The starting design was a 70-residue helical minibinder set against an HRDC domain-containing protein from Pseudomonadota, which it held mainly with its first and third helices.

Target sequence: MSRRQAGHFDDPDSERLWEALRSCRRRIAEEQGVPPYVIFHDTTLMAMVEARPRSLSEMSGISGVGARKLELYGGEFIAAIAEHEIGYEDPP

Starting design: SAAAAVREAFELFFRADRAIDSGSDDREAERIAERLRRVYRLMKGIVRGRRRSALVLVRYALGRIREAQQ

A model of the two together, with the target as the first chain:
């Protein structure tokens, strides 16, 4: 960890979340046949890593996340963040 | 069908999120939770892509409803 080449985050946990969000974006972009920036710009994903939104309301407060993109992609990215933060637990 | 279950999972997540934001009563929250549990059972297993996202969202929504009711 401490010898890792600097990416966008020094904190290993944040770097893993960053990678997960980029992977999510890449998958959607490939499915839709568009460049990744059409889904979200890097700066928007980095803001998600910093904010760790737990709701659509919190997600909507991030620069670059408008109403249309929230509707189209908000659930996928909330899922990615939730999976990173909480992991897998069976529902009660 | 699997596609229908995935579509319902995303719809239920949005409904749950809105219900929590608006402070909806426990009866509405529990109705959403019951549907989430049903959808989860239909999708449970090793999945990837959007189906995985749907499973994660269903578990996450149930957790958020539980937290909101405490």
């Amino acid at each position: 960890m401490s010898r890792r080449q600097a990416g966008h985050f020094d904190d290993p946990d944040s770097e893993r979340l960053w990678e997960a969000l980029r992977s999510c974006r890449r998958r959607i972009a490939e499915e839709q046949g568009v460049p990744p920036y059409v889904i979200f710009h890097d700066t928007t994903l980095m803001a998600m890593v910093e904010a760790r939104p737990r709701s659509l309301s919190e997600m909507s407060g991030i620069s670059g996340v408008g109403a249309r993109k929230l509707e189209l992609y908000g659930g996928e990215f909330i899922a990615a963040i939730a999976e990173h933060e909480i992991g897998y637990e069976d529902p009660p | 069908s699997a596609a229908a279950a995935v579509r319902e999972a995303f719809e239920l997540f949005f409904r749950a999120d809105r219900a929590i934001d608006s402070g909806s009563d426990d009866r509405e929250a529990e109705r959403i939770a019951e549907r989430l549990r049903r959808v989860y059972r239909l999708m449970k297993g090793i999945v990837r892509g959007r189906r995985r996202s749907a499973l994660v969202l269903v578990r996450y929504a149930l957790g958020r409803i539980r937290e909101a009711q405490q």

On binder helix 1, F10, F13, F14 and D17 lay across target S55, L56, G75, E76 and I78. On helix 3, V56, L57 and Y60 covered the patch around target I78, A79 and A82, while polar side chains paired with target R54, E76 and E83. None of these binders was made or assayed; all structures and binding effects are predictions.

Round 1 introduced D17E+V47S. Binder D17 packed against target S55 and L56 and hydrogen-bonded to the L56 backbone, while V47, in a loop, had no lasting contact. Predicted binding was improved, and the pair entered the baseline. E17 kept the aspartate's contacts and S47 added none; elsewhere, binder F13 gained target G75 and binder R64 stopped packing on target S55. The longer glutamate may have let helix 1 settle differently, but neither substitution was isolated.

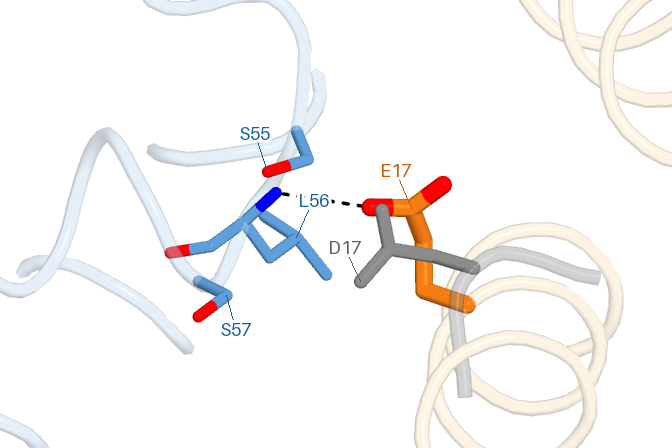
D17E beside target S55, L56 and S57, with the old side chain in gray, the new one in orange and target residues in blue. The close-ups each come from a single predicted structure, whose polar contacts are dashed; the discussion ignores those that don't recur across predictions.

Round 2 tried A19L+S53G. Binder A19 made no regular target contact, whereas S53, on helix 3, hydrogen-bonded to target R27 and E76. The variant was a far poorer predicted binder, with no reliable placement on the target. Glycine removes the bonding hydroxyl and tends to loosen a helix, either of which could have contributed.

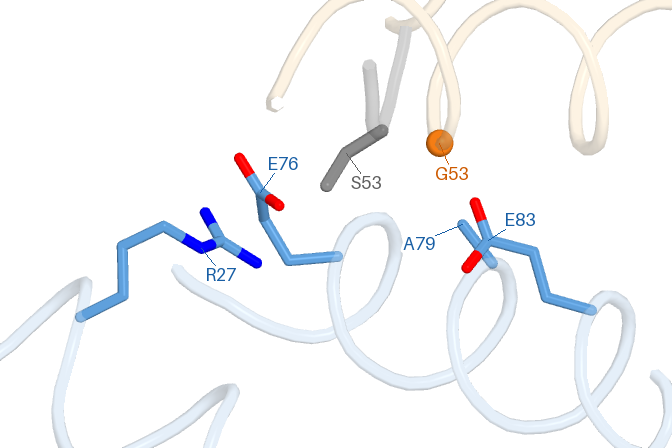
S53G with target R27, E76, A79 and E83.

Round 3 combined S53G+G63E, replacing the same hydrogen-bonding serine and a helix 3 glycine that had no steady target partner. The calculation strongly disfavored it and found no trustworthy pose. The recurrence pointed toward serine loss, although adding a carboxylate near an acidic target could also have been costly.

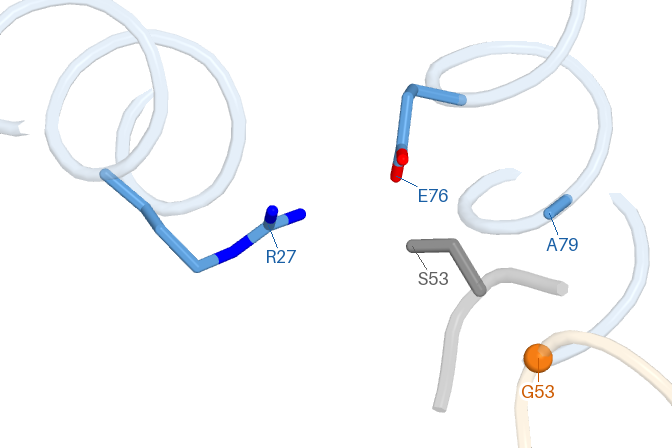
S53G near target R27, E76 and A79.

In round 4, S53Q+R59V changed that serine along with binder R59, which rested on target Y88. Predicted binding was greatly reduced, and the binding mode was uncertain. Glutamine can hydrogen-bond but may be too long for the serine's place, and valine would have less reach toward the target's ring.

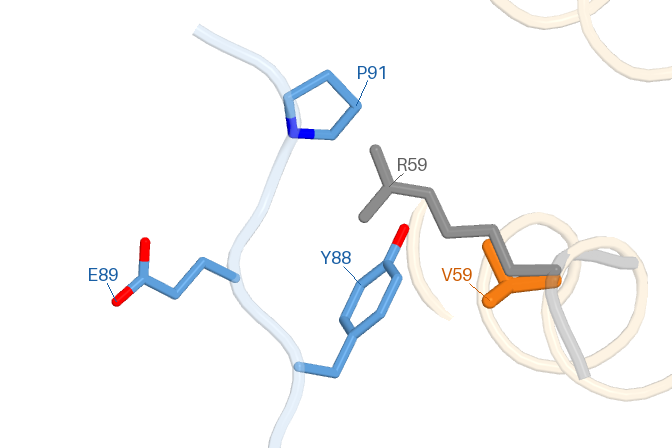
R59V, laid onto the earlier design's pose, with target Y88, E89 and P91.

Round 5 paired S53K+Y60G. Besides the serine, this replaced binder Y60, which hydrogen-bonded to the target R54 backbone and packed against R54, I78, A82 and I86. The result was a much poorer predicted binder that could not be confidently positioned. Deleting the ring probably emptied a central part of the interface, while lysine might have been repelled by target R27.

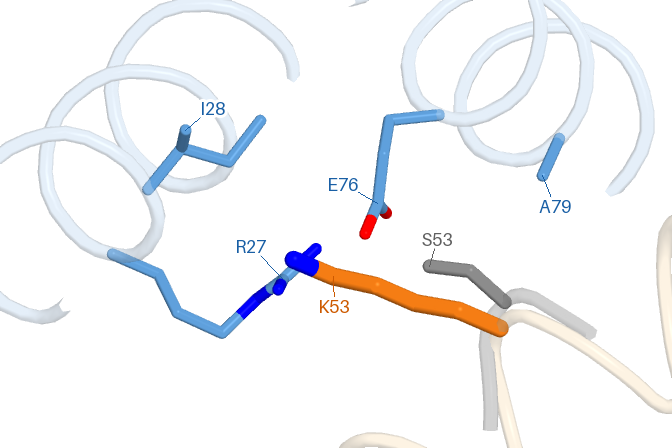
S53K, overlaid on the earlier pose, with target R27, I28, E76 and A79.

Round 6 made F10R+G49Q. Binder F10 lay on target G75 and E76, and the loop residue G49 grazed target R27. The pair was heavily disfavored by the calculation, leaving no dependable pose. A target glycine exposes helix backbone that a flat ring can cover, probably better than a flexible, charged arginine can. The binder loop may also have needed its own glycine to turn.

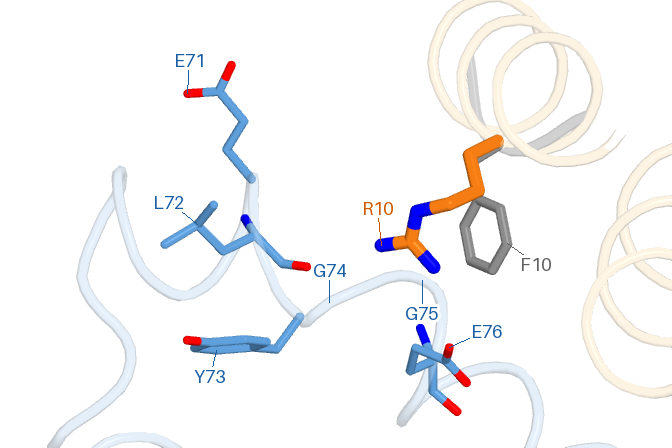
F10R, placed on the earlier pose, against the target stretch from E71 to E76.

Round 7 brought Y40F+R52I. Binder Y40, on helix 2, only brushed target Y88, while R52 packed against target E83 and formed a salt bridge with it. Predicted binding was sharply reduced, and no credible complex emerged. Isoleucine cannot pair with a carboxylate, which offered the likelier explanation, though the tyrosine's hydroxyl was lost too.

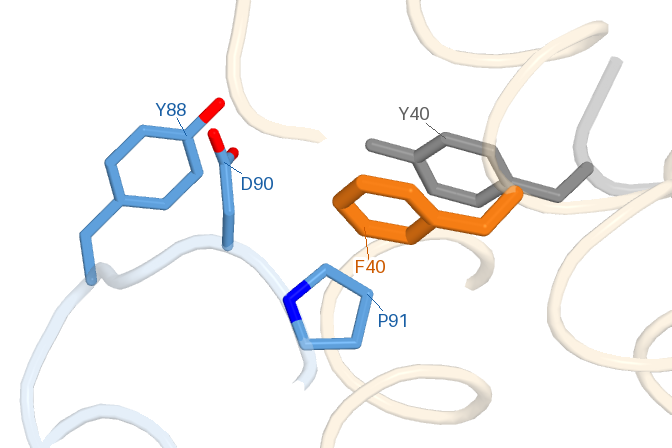
Y40F with target Y88, D90 and P91.

Round 8 introduced R50K+R59Y. Binder R50 formed a salt bridge with target E76, and R59 leaned on target Y88. This was a far better predicted binder and became the baseline. K50 only skimmed target R27 and E76, without the bridge, while Y59 packed on target I86. An aromatic ring plausibly suited that hydrophobic surface better than arginine, although the substitutions were not separated.

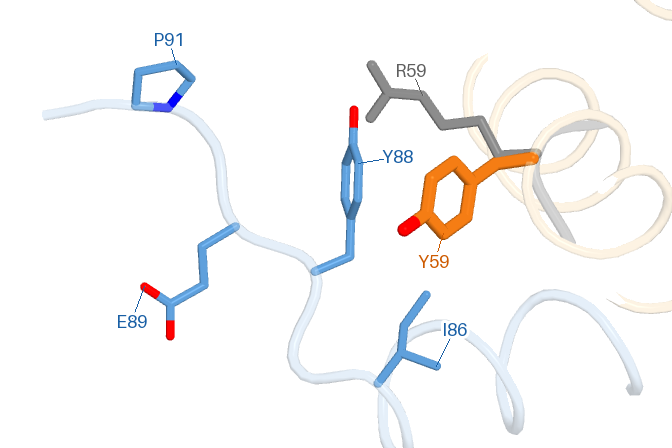
R59Y with target I86, Y88, E89 and P91.

Round 9 tried A33L+K50R. Binder A33, on helix 2, had no consistent target contact, and K50 was in marginal contact with target R27 and E76. The calculation strongly disfavored the variant and could not settle its pose. Since earlier baselines had accommodated R50, the bulkier leucine may have disturbed the binder's own packing; the interface contacts offered no explanation.

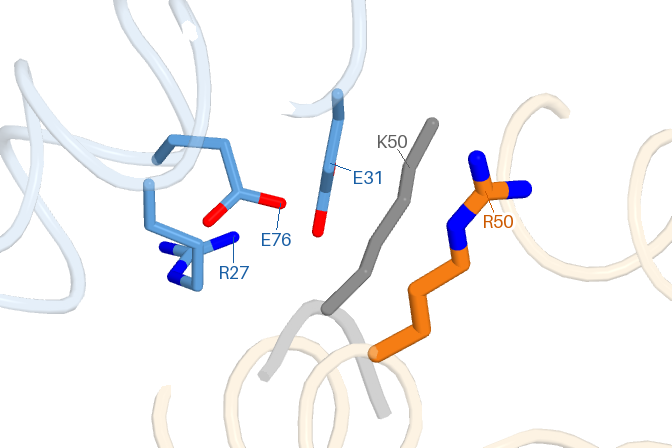
K50R with target R27, E31 and E76.

In round 10, V39K+K50R exchanged the same lightly engaged lysine together with a helix 2 valine that had no stable hold on the target. Predicted binding was greatly reduced, with no reliable pose. A charge at position 39 might have unsettled the helical bundle, but the shared K50R could not yet be ruled out.

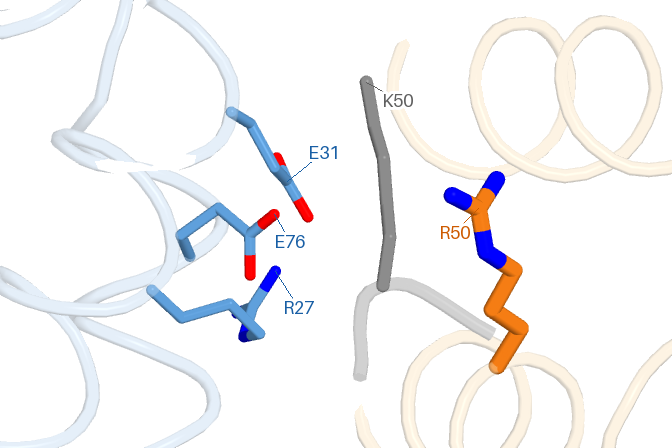
K50R, superposed on the earlier pose, with target R27, E31 and E76.

Round 11 combined S53H+Y60L. In this baseline, binder S53 hydrogen-bonded to target E76, and Y60 bonded to the target R54 backbone while packing on R54, I78 and A82. The variant was a much poorer predicted binder. H53 hydrogen-bonded to target E76 and E83 and packed on A79 and A80, but L60 retained only A82, and binder R52 lost a salt bridge to target D90. The histidine's added contacts apparently could not offset these losses, or its bulk itself shifted the helix.

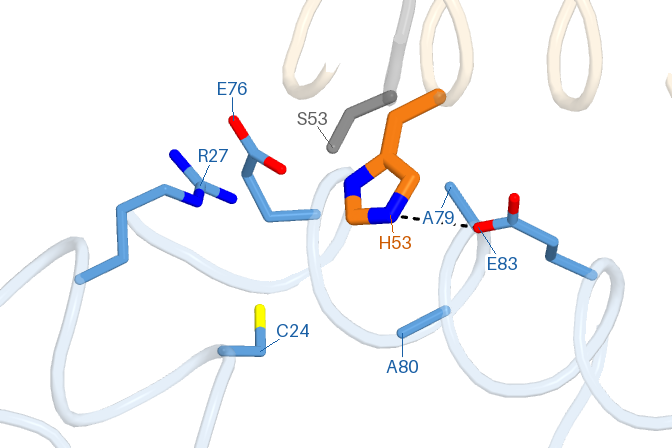
S53H with target C24, R27, E76, A79, A80 and E83.

Round 12 made K50R+V58T. Binder K50 still only grazed target R27 and E76, and V58, on helix 3, had no persistent target contact. The calculation favored the pair, which was carried into the baseline. R50 restored the salt bridge to target E76, T58 stayed out of the interface, and binder R52 gained a hydrogen bond to the target Y88 backbone. The bridge was the plausible benefit, though T58 may have helped indirectly. In hindsight, this suggested that R59Y drove round 8, and that A33L and V39K were the liabilities in rounds 9 and 10.

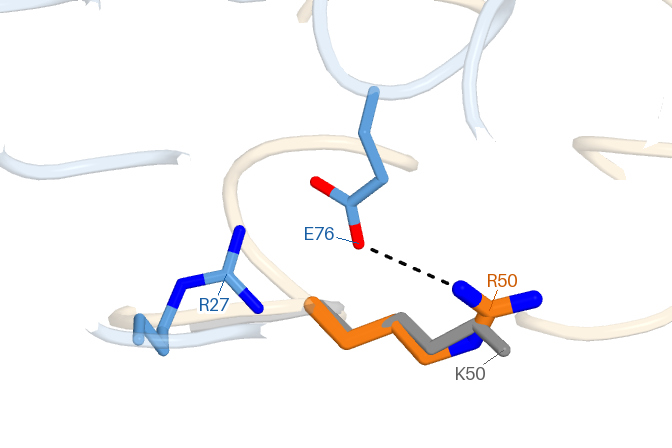
K50R with target R27 and E76.

Round 13 tried F14M+L42N. Binder F14 packed against target L56 and E71, while L42, on helix 2, had no regular target partner. Predicted binding was severely reduced, and the placement was unreliable. Methionine lacks the broad face that covered target L56, and asparagine may have weakened the binder's hydrophobic core.

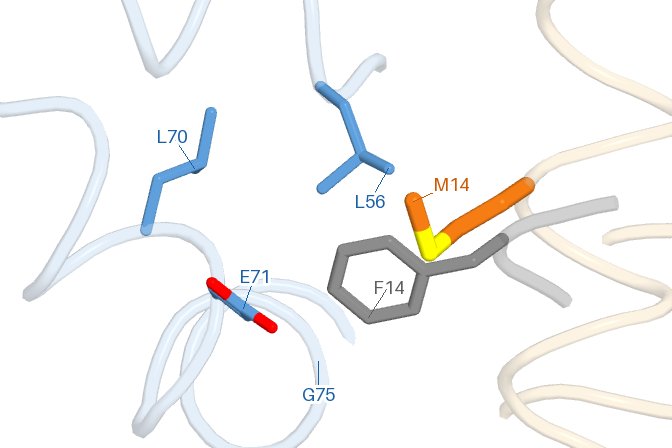
F14M with target L56, L70, E71 and G75.

Round 14 paired S53G+Y60L, replacing the serine bonded to target E76 and the tyrosine seated on target R54, I78 and A82. It was a far poorer predicted binder, without a convincing pose. Neither replacement has a side chain that can hydrogen-bond, so helix 3 probably lost anchoring at both sites.

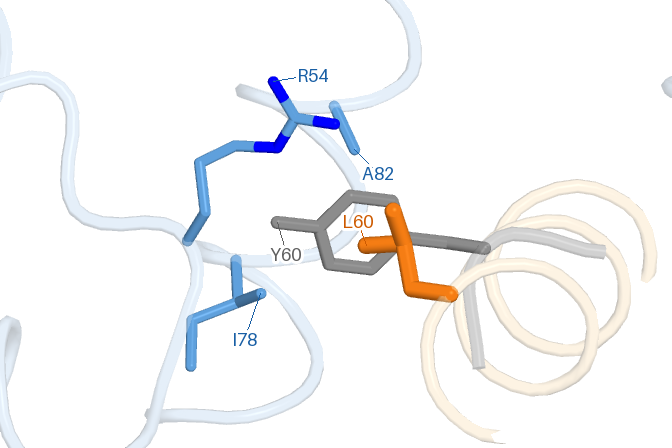
Y60L with target R54, I78 and A82.

In round 15, A3E+S53G changed that serine and binder A3, which had no steady contact from the start of helix 1. The calculation strongly disfavored it. E3 remained uninvolved, and G53 only brushed target A79, with the bond to E76 gone. Serine loss was the only evident change at the interface and thus the likely cause.

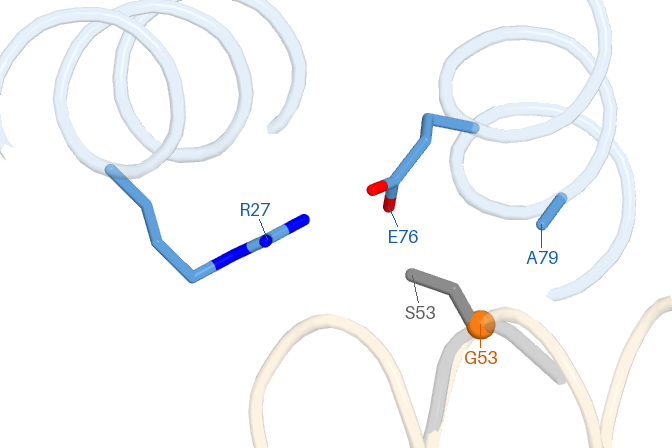
S53G beside target R27, E76 and A79.

Round 16 made S53G+Q69E, altering the serine again along with binder Q69, which had no lasting target contact at the end of helix 3. Predicted binding was much reduced. G53 again just grazed target A79, and E69 found no partner. The repeated pattern strengthened the case for the serine, although both this round and the previous one also added negative charge.

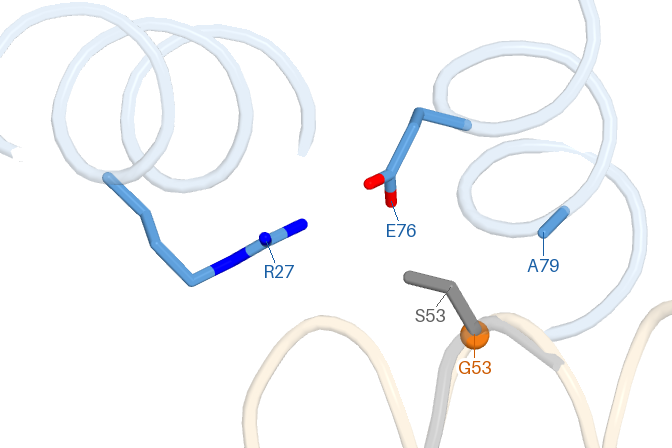
S53G and the neighboring target residues R27, E76 and A79.

Round 17 introduced G49Y+S53K. Binder G49 lightly touched target R27, next to where S53 bonded to target E76. The variant was heavily disfavored by the calculation and had no well-defined pose. Lysine could in principle pair with E76, but the two larger side chains may have crowded this corner or strained the loop.

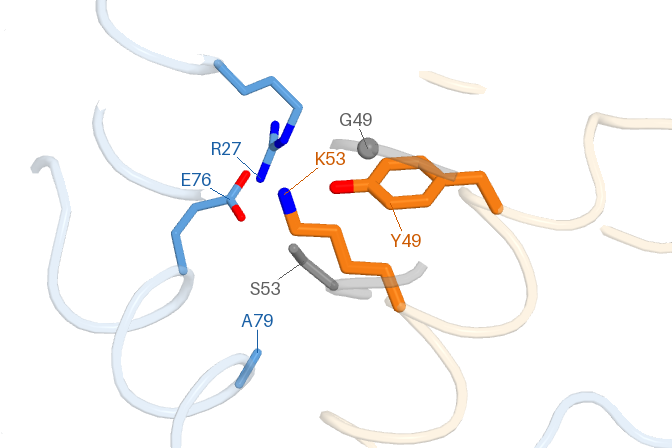
G49Y and S53K, laid onto the earlier pose, with target R27, E76 and A79.

Round 18 tried S53A+R64V. Binder S53 held target E76, and R64 hydrogen-bonded to the target R54 backbone despite the closeness of their positive charges. This was a far poorer predicted binder with no dependable placement. Alanine is small and suits helices, so the result hinted that the serine's hydroxyl mattered, though losing the R64 bond could also explain it.

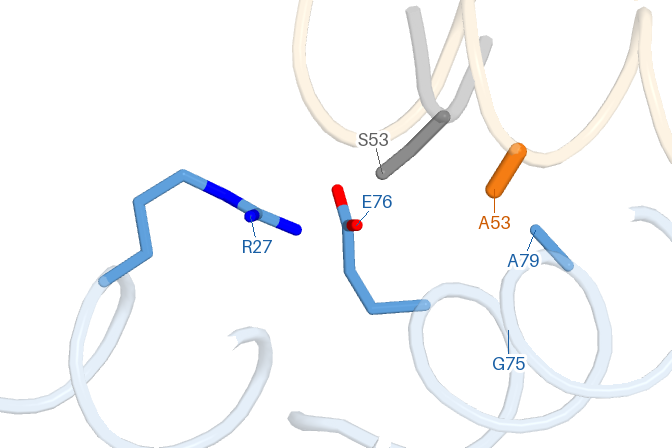
S53A with target R27, G75, E76 and A79.

The best design overall was the round 12 baseline, carrying D17E+V47S+V58T+R59Y, and it was a far better predicted binder than the start.

Final design: SAAAAVREAFELFFRAERAIDSGSDDREAERIAERLRRVYRLMKGISRGRRRSALVLTYYALGRIREAQQ

Its interface was modelled with confidence and extended along the target's tail, where binder Y40 hydrogen-bonded to Y88, binder S47 hydrogen-bonded to D90, and binder L55, V56 and Y59 packed on Y88.

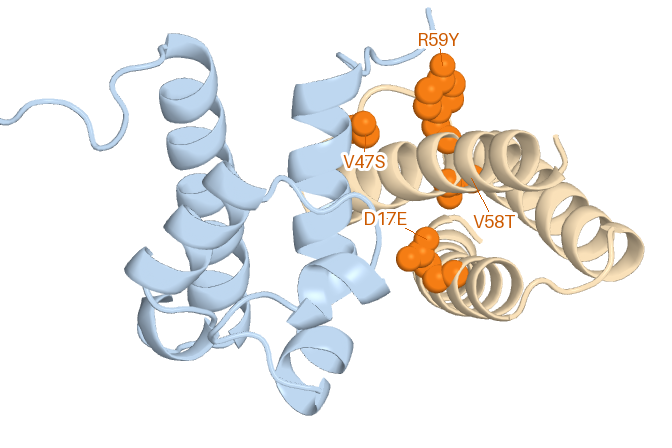
The final complex, with the target in pale blue, the binder in pale orange and side chains that differ from the start as orange spheres.

For this target, the predictions favored a hydrophobic center with a well-matched polar rim. In the center, binder F10, F13 and F14 covered target L56, G75 and I78, binder V56 and L57 covered A79, and binder Y59 reached I86 and Y88. Binder Y60 supplied both a ring for target I78 and A82 and a hydrogen bond to the R54 backbone. Around the rim, the favored arrangement put arginines at binder 50 and 52 against target E76, E83 and D90, and a small hydroxyl at 53 against E76. It also placed binder E17 at the target L56 backbone, and binder R64 and E67 at target R54.

The predictions argued most consistently against replacing binder S53: every variant with glycine, alanine, glutamine, lysine or histidine there fared far worse, though always alongside another substitution. With the same caveat, they disfavored removing the rings at binder 10, 14 and 60, making 52 or 64 hydrophobic, enlarging G49, and adding bulk or polarity at helix 2 positions 33, 39 and 42.